The starting design was a 66-residue minibinder with three helices, set against a Lon N-terminal domain-containing protein from Salinivibrio. All structures and binding effects described here were computed, and none was measured.

Target sequence: MGQSTPILFNDRHILPGGRIPLRIPVGDSLNTLVFALKHGLPLGVCMAESHAQRQHVDIGTFIEIEDYTRSQEDGCLVITARGTARFAIQAFNQQHNEMLFATVRPLPRWPDCQVDKQSEPLVERLQSMFDRHPELQKMHRESEFSNLTWLCQRWLELLPLPTHEKQQLMANSSCVATRDYLLSMMQEPH

Starting binder sequence: MTREEFEEFKEEFRERFEEYPDYFTEEEKESILDILELQFKYPEDYEGFDLDFVDSIFDILVALRR

Folding the sequences together gives this model.
Amino acid sequence: MGQSTPILFNDRHILPGGRIPLRIPVGDSLNTLVFALKHGLPLGVCMAESHAQRQHVDIGTFIEIEDYTRSQEDGCLVITARGTARFAIQAFNQQHNEMLFATVRPLPRWPDCQVDKQSEPLVERLQSMFDRHPELQKMHRESEFSNLTWLCQRWLELLPLPTHEKQQLMANSSCVATRDYLLSMMQEPH
Amino acid sequence: MTREEFEEFKEEFRERFEEYPDYFTEEEKESILDILELQFKYPEDYEGFDLDFVDSIFDILVALRR
């Protein structure tokens, strides 16, 4: 049995512990946000397909809002969303007033595990990215570079891999498949 | 930057994909170009995802798949 959850769409995936800015334009997205806040409902984020066919994704992420700002470009509301827990999407529901809901099943958290010698290059590359890009470093001030699960989730957010590949990796019960995927890329040319 | 300048920059990215003809799926190419477009339209909202960031991601993917 799933739960009905209001859904925001974004062009990039978010995973537990990740932070992203989300633009909330007037209309469907703002109505959905306001409804969730007004009724104290959990709020989810799902990857948007480039063709606006949102029913093609299987995994989304519940979020908490950490900050609200306004875009200087157009006054659009921008929130800072932090991913908390993944969910499996069972169905997208027809909306009223152009809000979108999904019937979802919360998924267990990926267990934490320690970075090992084999994974140290993934740590080093991500640290280098944060050093070169202080805005990303600010978004992840609570970095957990010794936590392999955290590390894999950050790489899945950053890399523009095909949606179906990310979705398959996100559907696993642990970071192991993601770690193996990332390491196989580093060891063998494509 | 102007829209015209941005379109020229996007074309340079398309040419970079051609230097690595089997490295990227069409979906990956589209995703990178969409990030560039999003950052171009709303640079202050996506300050951490600037053009240097996109270059870094491209270089990482090429290095990982070389």
């Amino acid at each position: 049995m799933g739960q009905s959850t209001p859904i925001l769409f974004n062009d990039r995936h978010i995973l537990p512990g990740g932070r992203i800015p989300l633009r909330i334009p007037v209309g469907d997205s703002l109505n959905t946000l306001v409804f969730a806040l007004k009724h104290g409902l959990p709020l989810g984020v799902c990857m948007a397909e480039s063709h606006a066919q949102r029913q093609h994704v299987d995994i989304g992420t519940f979020i908490e809002i950490e900050d609200y700002t306004r875009s200087q470009e157009d006054g659009c509301l921008v929130i800072t969303a932090r991913g908390t827990a993944r969910f499996a999407i069972q169905a997208f529901n027809q909306q009223h007033n152009e809000m979108l809901f999904a019937t979802v099943r919360p998924l267990p958290r990926w267990p934490d595990c320690q970075v090992d010698k084999q994974s140290e290059p993934l740590v080093e590359r991500l640290q280098s990215m944060f050093d070169r890009h202080p805005e990303l470093q600010k978004m992840h001030r609570e970095s957990e570079f010794s936590n392999l699960t955290w590390l894999c989730q950050r790489w899945l957010e950053l890399l523009p891999l095909p949606t179906h590949e990310k979705q398959q990796l996100m559907a696993n019960s642990s970071c192991v498949a993601t770690r193996d995927y990332l390491l196989s890329m580093m060891q063998e040319p494509h | 930057m102007t829209r015209e300048e941005f379109e020229e920059f996007k074309e340079e990215f398309r040419e970079r994909f051609e230097e690595y003809p089997d490295y990227f799926t069409e979906e990956e190419k589209e995703s990178i170009l969409d990030i560039l477009e999003l950052q171009f339209k709303y640079p202050e909202d996506y300050e951490g995802f600037d053009l240097d960031f996109v270059d870094s991601i491209f270089d990482i993917l090429v290095a990982l798949r070389r």

The binder's third helix laid F53, I57, I60, L61 and L64 along a largely nonpolar target surface that included M129, W155, L158, L159, P160, M185 and M186. Its second helix rested against the target's P160–P162 loop. The stretch joining these helices reached another patch, where binder Y42, D45, Y46 and F49 met the region around target P21 and R23.

Each candidate was made from the best design so far, called the template, and compared with it. The starting design was the first template.

## Candidate 1: Y23→F

With Y23→F, predicted affinity was essentially unchanged, and the template was kept. This binder loop tyrosine had only grazed target H190, and phenylalanine made no lasting contact. The hydroxyl that distinguishes the two apparently contributed little.

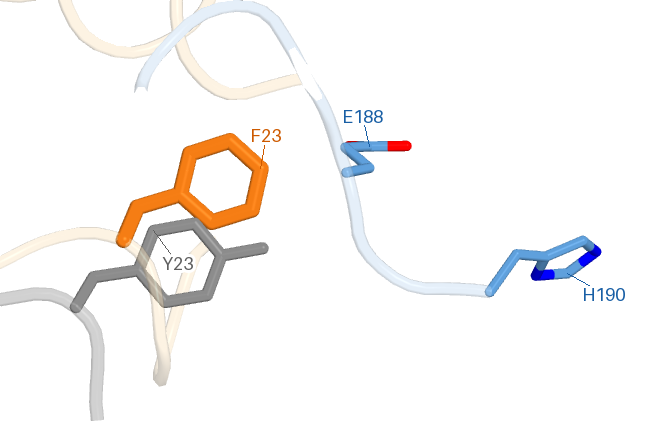
Y23→F near target E188 and H190, with the old side chain gray, the new one orange and target residues blue, as in all the close-ups. In every panel, a dashed line is a polar contact in that particular model; the discussion ignores those that don't recur across predictions.

## Candidate 2: D22→M/L61→G

The D22→M/L61→G candidate was predicted to bind far more weakly and was set aside, with no reliable placement on the target. Binder D22 had been peripheral, whereas L61 in the third helix lay against target L159 and P160. Glycine removes that nonpolar side chain and tends to destabilize helices, making it the likelier cause, although the substitutions were not separated.

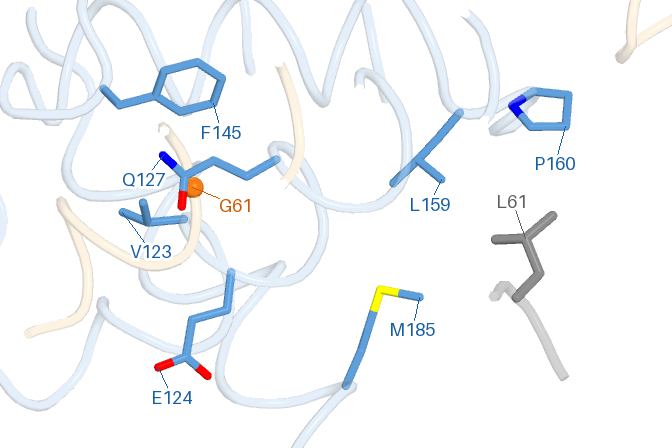
L61→G laid onto the earlier design's pose, with target residues including L159, P160 and M185.

## Candidate 3: I57→R/R65→E

I57→R/R65→E ranked much lower and was discarded. Binder I57 had nestled among target M129, L158 and P160, while R65, near the end of the same helix, touched M185 and formed a backbone hydrogen bond with H190. The candidate's binding mode was uncertain. Placing a charge among nonpolar groups at 57 was plausibly costly, but the charge reversal at 65 may also have mattered.

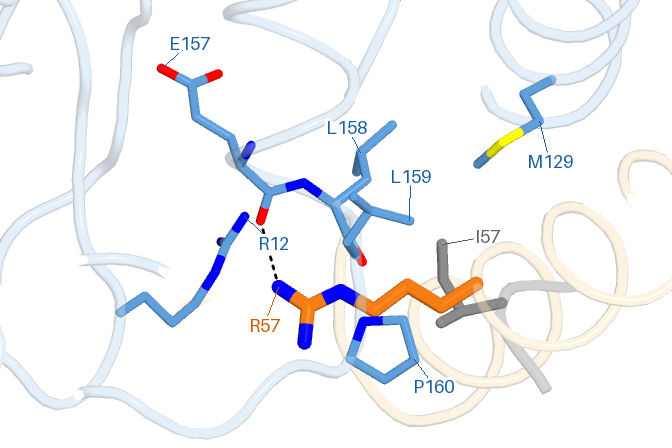
I57→R with target residues including M129, L158 and P160.

## Candidate 4: E44→G/R66→F

Predicted affinity was far lower for E44→G/R66→F, so the template stood. Binder loop residue E44 had leaned on target Q72, close to the like charge of E73, and the terminal R66 only skimmed target E188, P189 and H190. No dependable complex emerged. Glycine may have loosened the loop, but these modest contacts did not explain so large a loss.

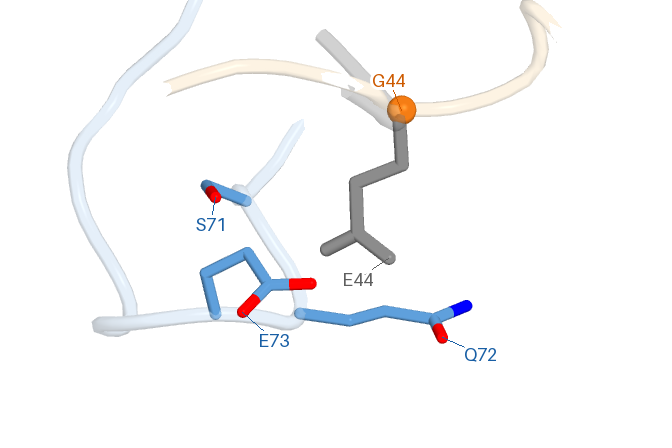
E44→G laid onto the earlier design's pose, beside target S71, Q72 and E73.

## Candidate 5: S56→Q

S56→Q was computed to be strongly unfavorable and was dropped. From the third helix, binder S56 had touched target M129 and hydrogen-bonded to H133. Glutamine can also form hydrogen bonds, but its polar group sits farther from the backbone. It may have been too long for this spot, though the candidate could not be positioned well enough to tell.

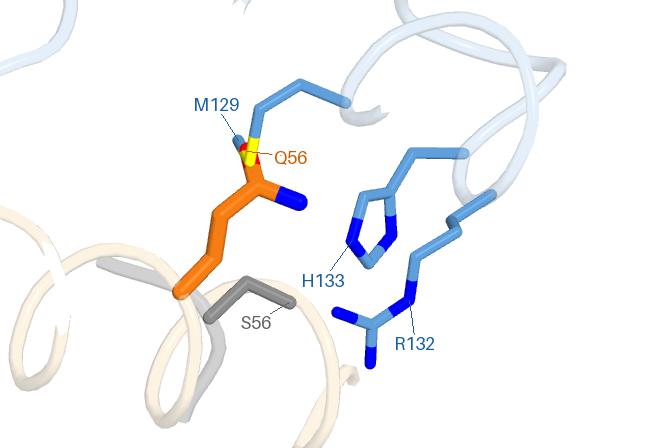
S56→Q laid onto the earlier design's pose, near target M129, R132 and H133.

## Candidate 6: E27→S

The E27→S candidate ranked level with the template and did not replace it. Serine, in the binder's second helix, kept the contact with target P162. It lost the glutamate's hydrogen bond to the target T163 backbone, but also its proximity to the like-charged target E49. These effects may have offset each other.

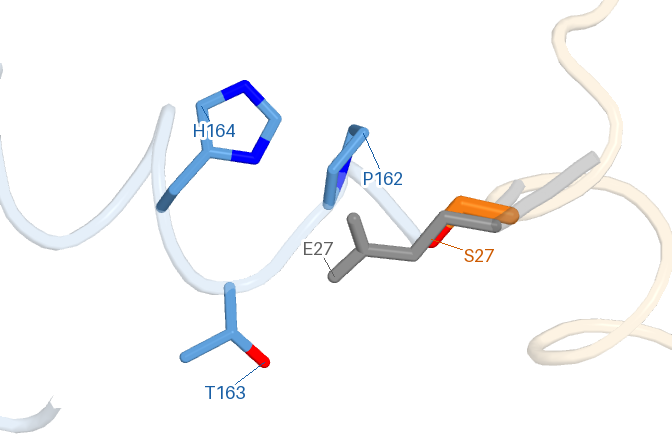
E27→S beside target P162, T163 and H164.

## Candidate 7: L64→R/R66→K

L64→R/R66→K was predicted to diminish binding sharply and was not retained. Binder L64 had rested against target R125, M185 and M186, and the candidate had no well-defined pose. Arginine at 64 would bring a positive charge near both the methionines and another arginine. That seemed more damaging than a conservative exchange at the binder's tip, though neither substitution was tested alone.

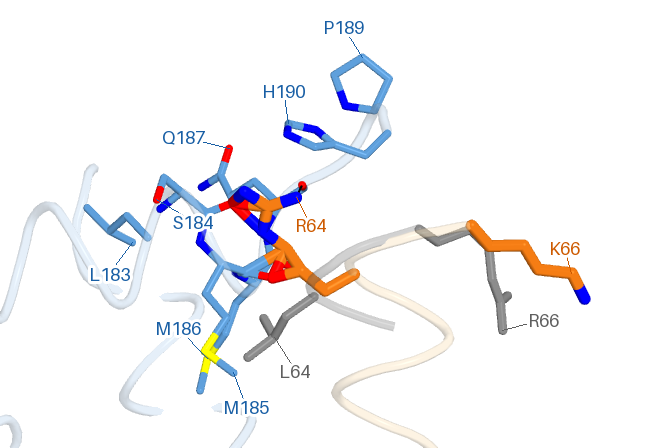
L64→R/R66→K with target residues including M185, M186 and H190.

## Candidate 8: E47→P

E47→P was predicted to bind more tightly and became the new template. In the binder's connecting loop, E47 had pressed against target E135, putting two negative charges together. Proline kept the contact without the charge, and its ring may also have steadied the loop. Elsewhere, binder E28 no longer lay close to target E165, while binder D45 came near target D74, exchanging one like-charge pairing for another.

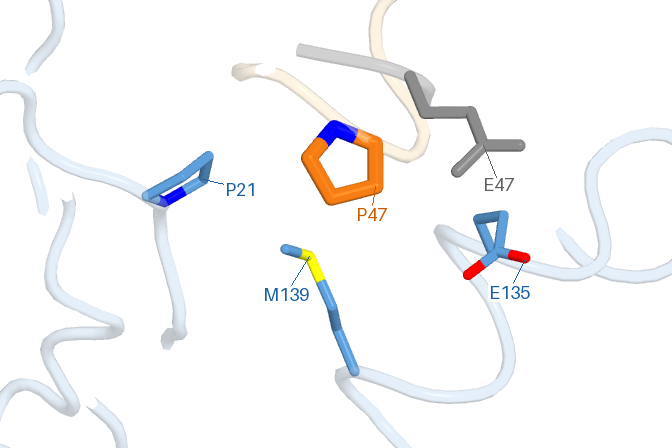
E47→P with target P21, E135 and M139.

## Candidate 9: I57→N

I57→N ranked far below the template and was rejected. Asparagine is close to isoleucine in size, but its amide needs hydrogen-bond partners that the side chains of target M129, L158 and P160 could hardly supply. No convincing pose was found. This single substitution suggested that binder position 57 needed nonpolar character, in keeping with the earlier arginine candidate.

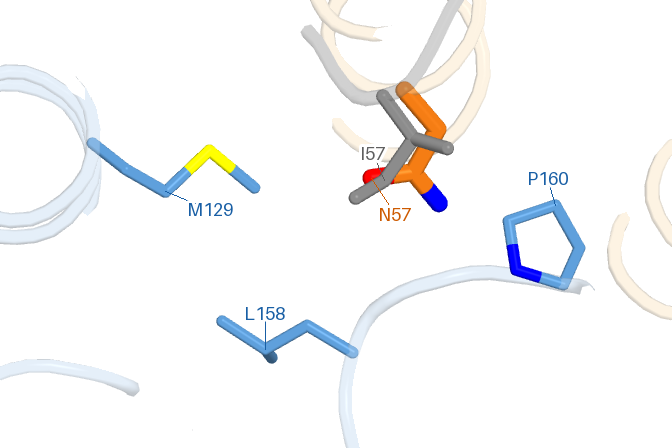
I57→N laid onto the earlier design's pose, among target M129, L158 and P160.

## Candidate 10: D45→W

For D45→W, predicted affinity fell steeply, and the template remained. Binder D45 had formed a salt bridge with target R23 and a hydrogen bond with S71, while also touching V78. Tryptophan could not reproduce that polar pairing and needed much more room. Either drawback might explain why the candidate lacked a trustworthy pose.

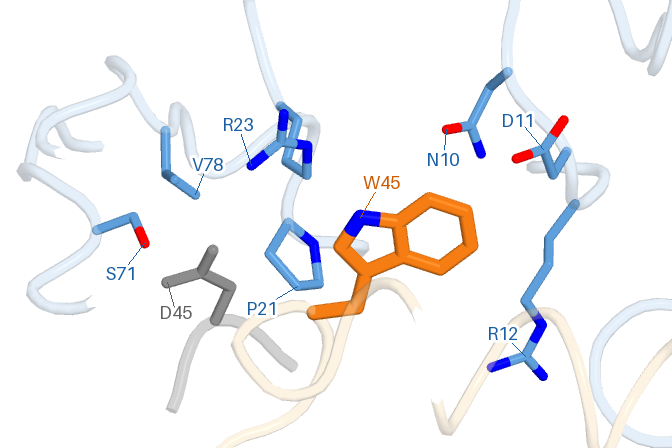
D45→W with target residues including R23, S71 and V78.

## Candidate 11: L38→M/I57→L

L38→M/I57→L made little predicted difference and was not carried forward. Binder L38, in the second helix, had only brushed target D11, and methionine found no steady partner. Leucine at 57 kept the contact with target P160 and met L159 in place of M129 and L158. The site apparently tolerated another shape when the side chain stayed nonpolar and similar in size.

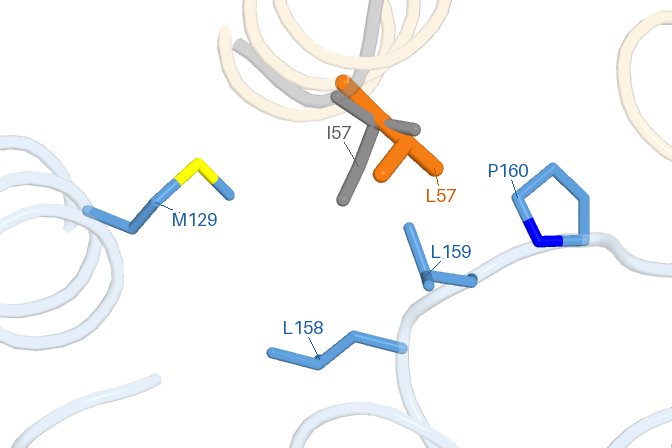
I57→L with target M129, L158, L159 and P160.

## Candidate 12: D50→K/L64→M

The D50→K/L64→M pair was computed to be highly unfavorable and was left behind, its placement unresolved. Binder loop residue D50 had made only glancing contact with target H133. Binder L64 lay against target M185 and M186, with a backbone hydrogen bond to the latter. Methionine would have preserved nonpolar character, so the contacts offered no clear explanation, and the charge reversal at 50 could equally have been responsible.

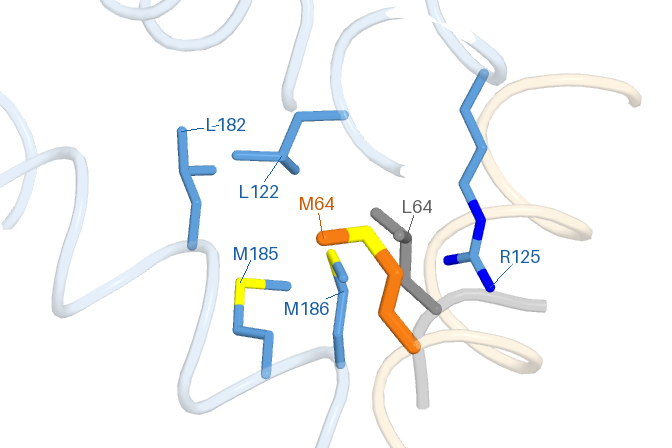
L64→M with target L122, R125, L182, M185 and M186.

## Candidate 13: D45→Y

D45→Y was predicted to bind much more weakly, leaving the template in place. Tyrosine offers a hydroxyl, but on a long, uncharged ring poorly suited to replacing the aspartate's links to target R23 and S71. Again the pose was uncertain. The two aromatic substitutions together suggested a need for small size, negative charge or both.

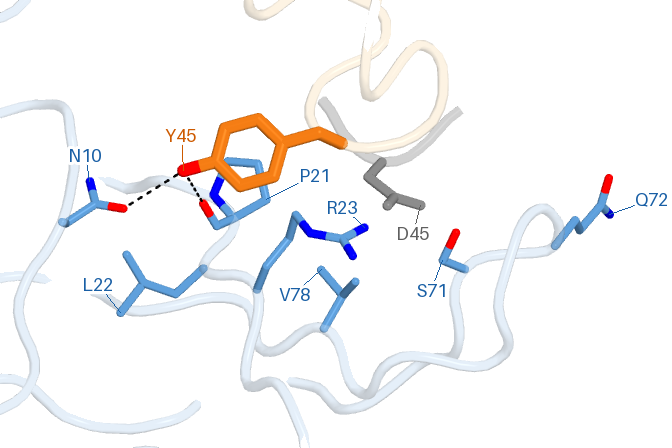
D45→Y with target residues including P21, R23, S71 and V78.

## Candidate 14: L64→W

L64→W was predicted to boost binding greatly and became the template. Leucine's contacts had been with target M185 and M186. Tryptophan kept both and extended to target L122, R125 and W155, although the backbone hydrogen bond to M186 was no longer seen. Binder I60 also gained contact with target R125. The broad indole ring probably filled a hollow that leucine had only partly occupied.

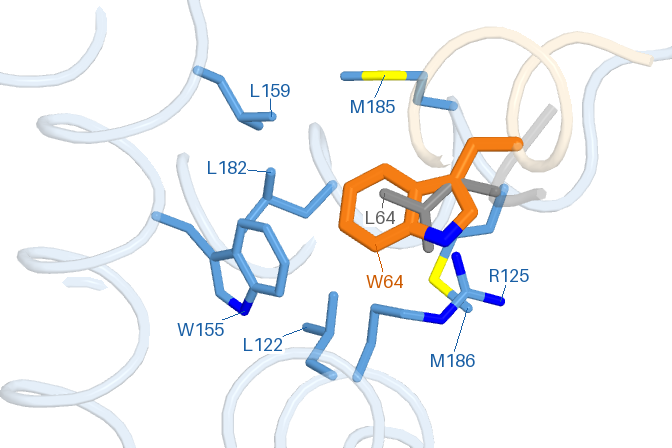
L64→W with target residues including L122, R125, W155, M185 and M186.

## Candidate 15: R16→M

R16→M left predicted affinity about where it was and was not adopted. Neither side chain at this position in the binder's first helix made sustained contact with the target, so removing the charge presumably had little bearing on the interface.

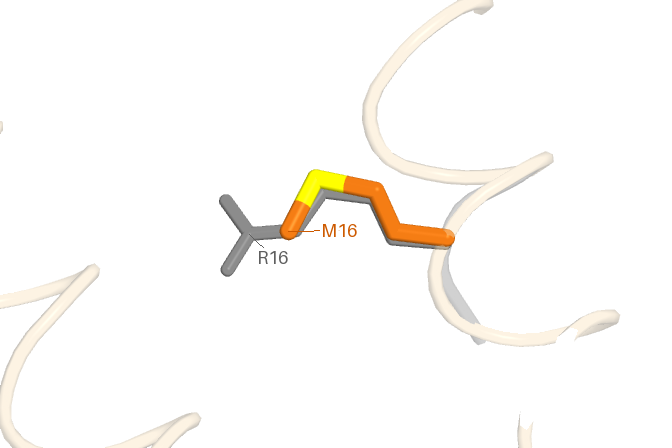
R16→M, with no target residue close enough to be drawn.

## Candidate 16: K41→E

The K41→E candidate ranked about the same, and the template was retained. Both lysine and glutamate, in the binder's second helix, had only marginal contact with target E73. Reversing a charge might have introduced repulsion, but the groups were probably too loosely associated for it to matter.

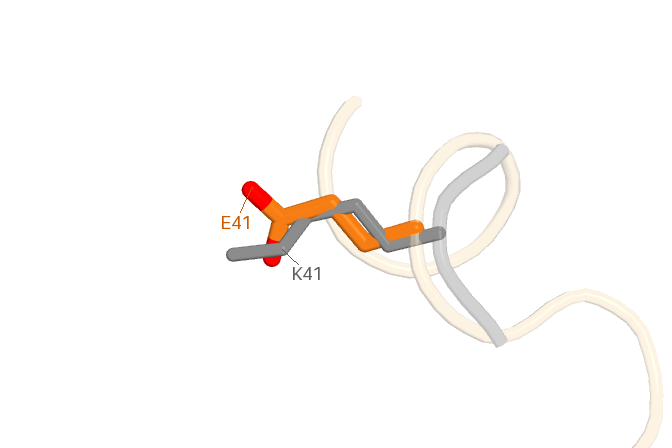
K41→E, with no target residue near enough to appear.

## Candidate 17: S56→D/I60→V

S56→D/I60→V was computed to be roughly neutral and was not taken up. Aspartate at binder position 56, shorter than the glutamine tried earlier, kept serine's contacts and hydrogen bond and added a salt bridge with target R132. Valine at 60 still touched target R125 and W155 but no longer reached M129. A gain and a loss may have cancelled, or both may have been small.

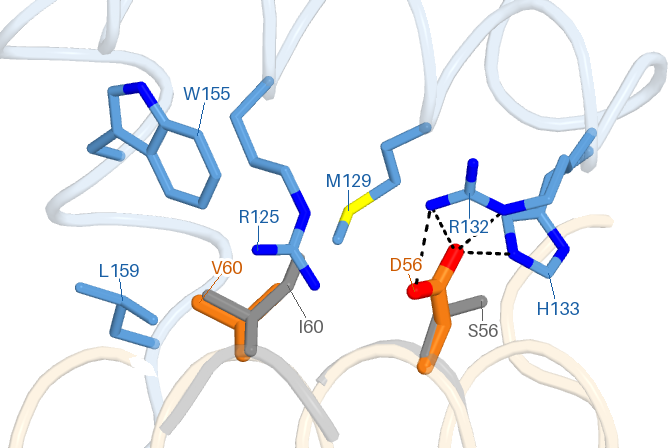
S56→D/I60→V with target residues including R125, M129, R132, H133 and W155.

## Candidate 18: S31→N/G48→L

Predicted affinity was higher with S31→N/G48→L, and both substitutions entered the template. Binder S31, in the second helix, had scarcely reached target P160; asparagine lay against it and hydrogen-bonded to the backbone of P160 and L161. In the connecting loop, leucine turned glycine's faint contacts into packing against target E135, L136 and M139.

Nearby, binder F53 traded target L136 for H133, while binder D45 and L61 lost their contacts with target V78 and L159, respectively. Both new side chains plausibly helped, but their contributions were not isolated.

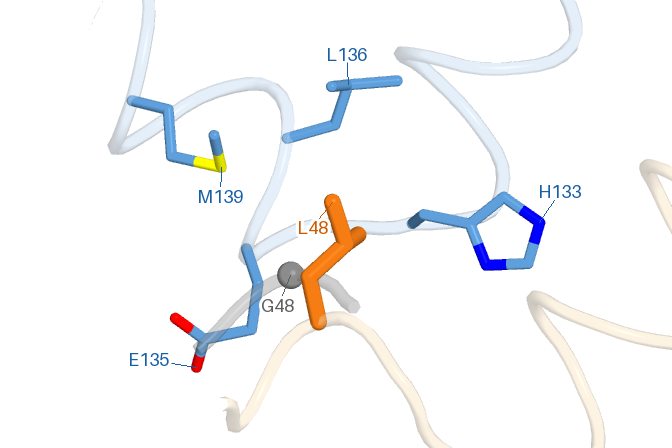
G48→L with target H133, E135, L136 and M139.

## What the predictions favor

The best design carried S31→N/E47→P/G48→L/L64→W. It ranked far higher than the starting design, and its interface was modelled with confidence.

Final binder sequence: MTREEFEEFKEEFRERFEEYPDYFTEEEKENILDILELQFKYPEDYPLFDLDFVDSIFDILVAWRR

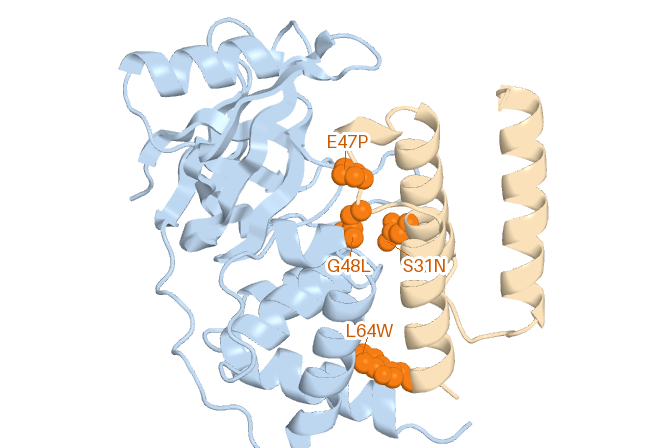
The final complex, with the target pale blue, the binder pale orange and the side chains that differ from the start as orange spheres.

The predictions favored a nonpolar face on the binder's third helix, formed by F53, I57, I60, L61 and W64. Position 64 did best with a large aromatic ring among target L122, R125, W155, M185 and M186. Position 57 suited isoleucine or leucine beside target P160.

Around this core, they favored compact polar groups with specific partners: binder D45 for target R23 and S71, and serine or aspartate at 56 for target H133. Proline at 47 was preferred to an acid facing target E135. Asparagine at 31, bonding to the target backbone, and leucine at 48, covering target L136 and M139, were favored as a pair.

The substitutions to avoid, by these predictions, were aromatic rings at binder position 45, glutamine at 56 and asparagine at 57. Arginine at 57 or 64 and glycine at 61 were also suspect, though each was tried only alongside another change. The substitutions at 16, 23, 38 and 41, on or beyond the rim of the interface, offered no predicted advantage.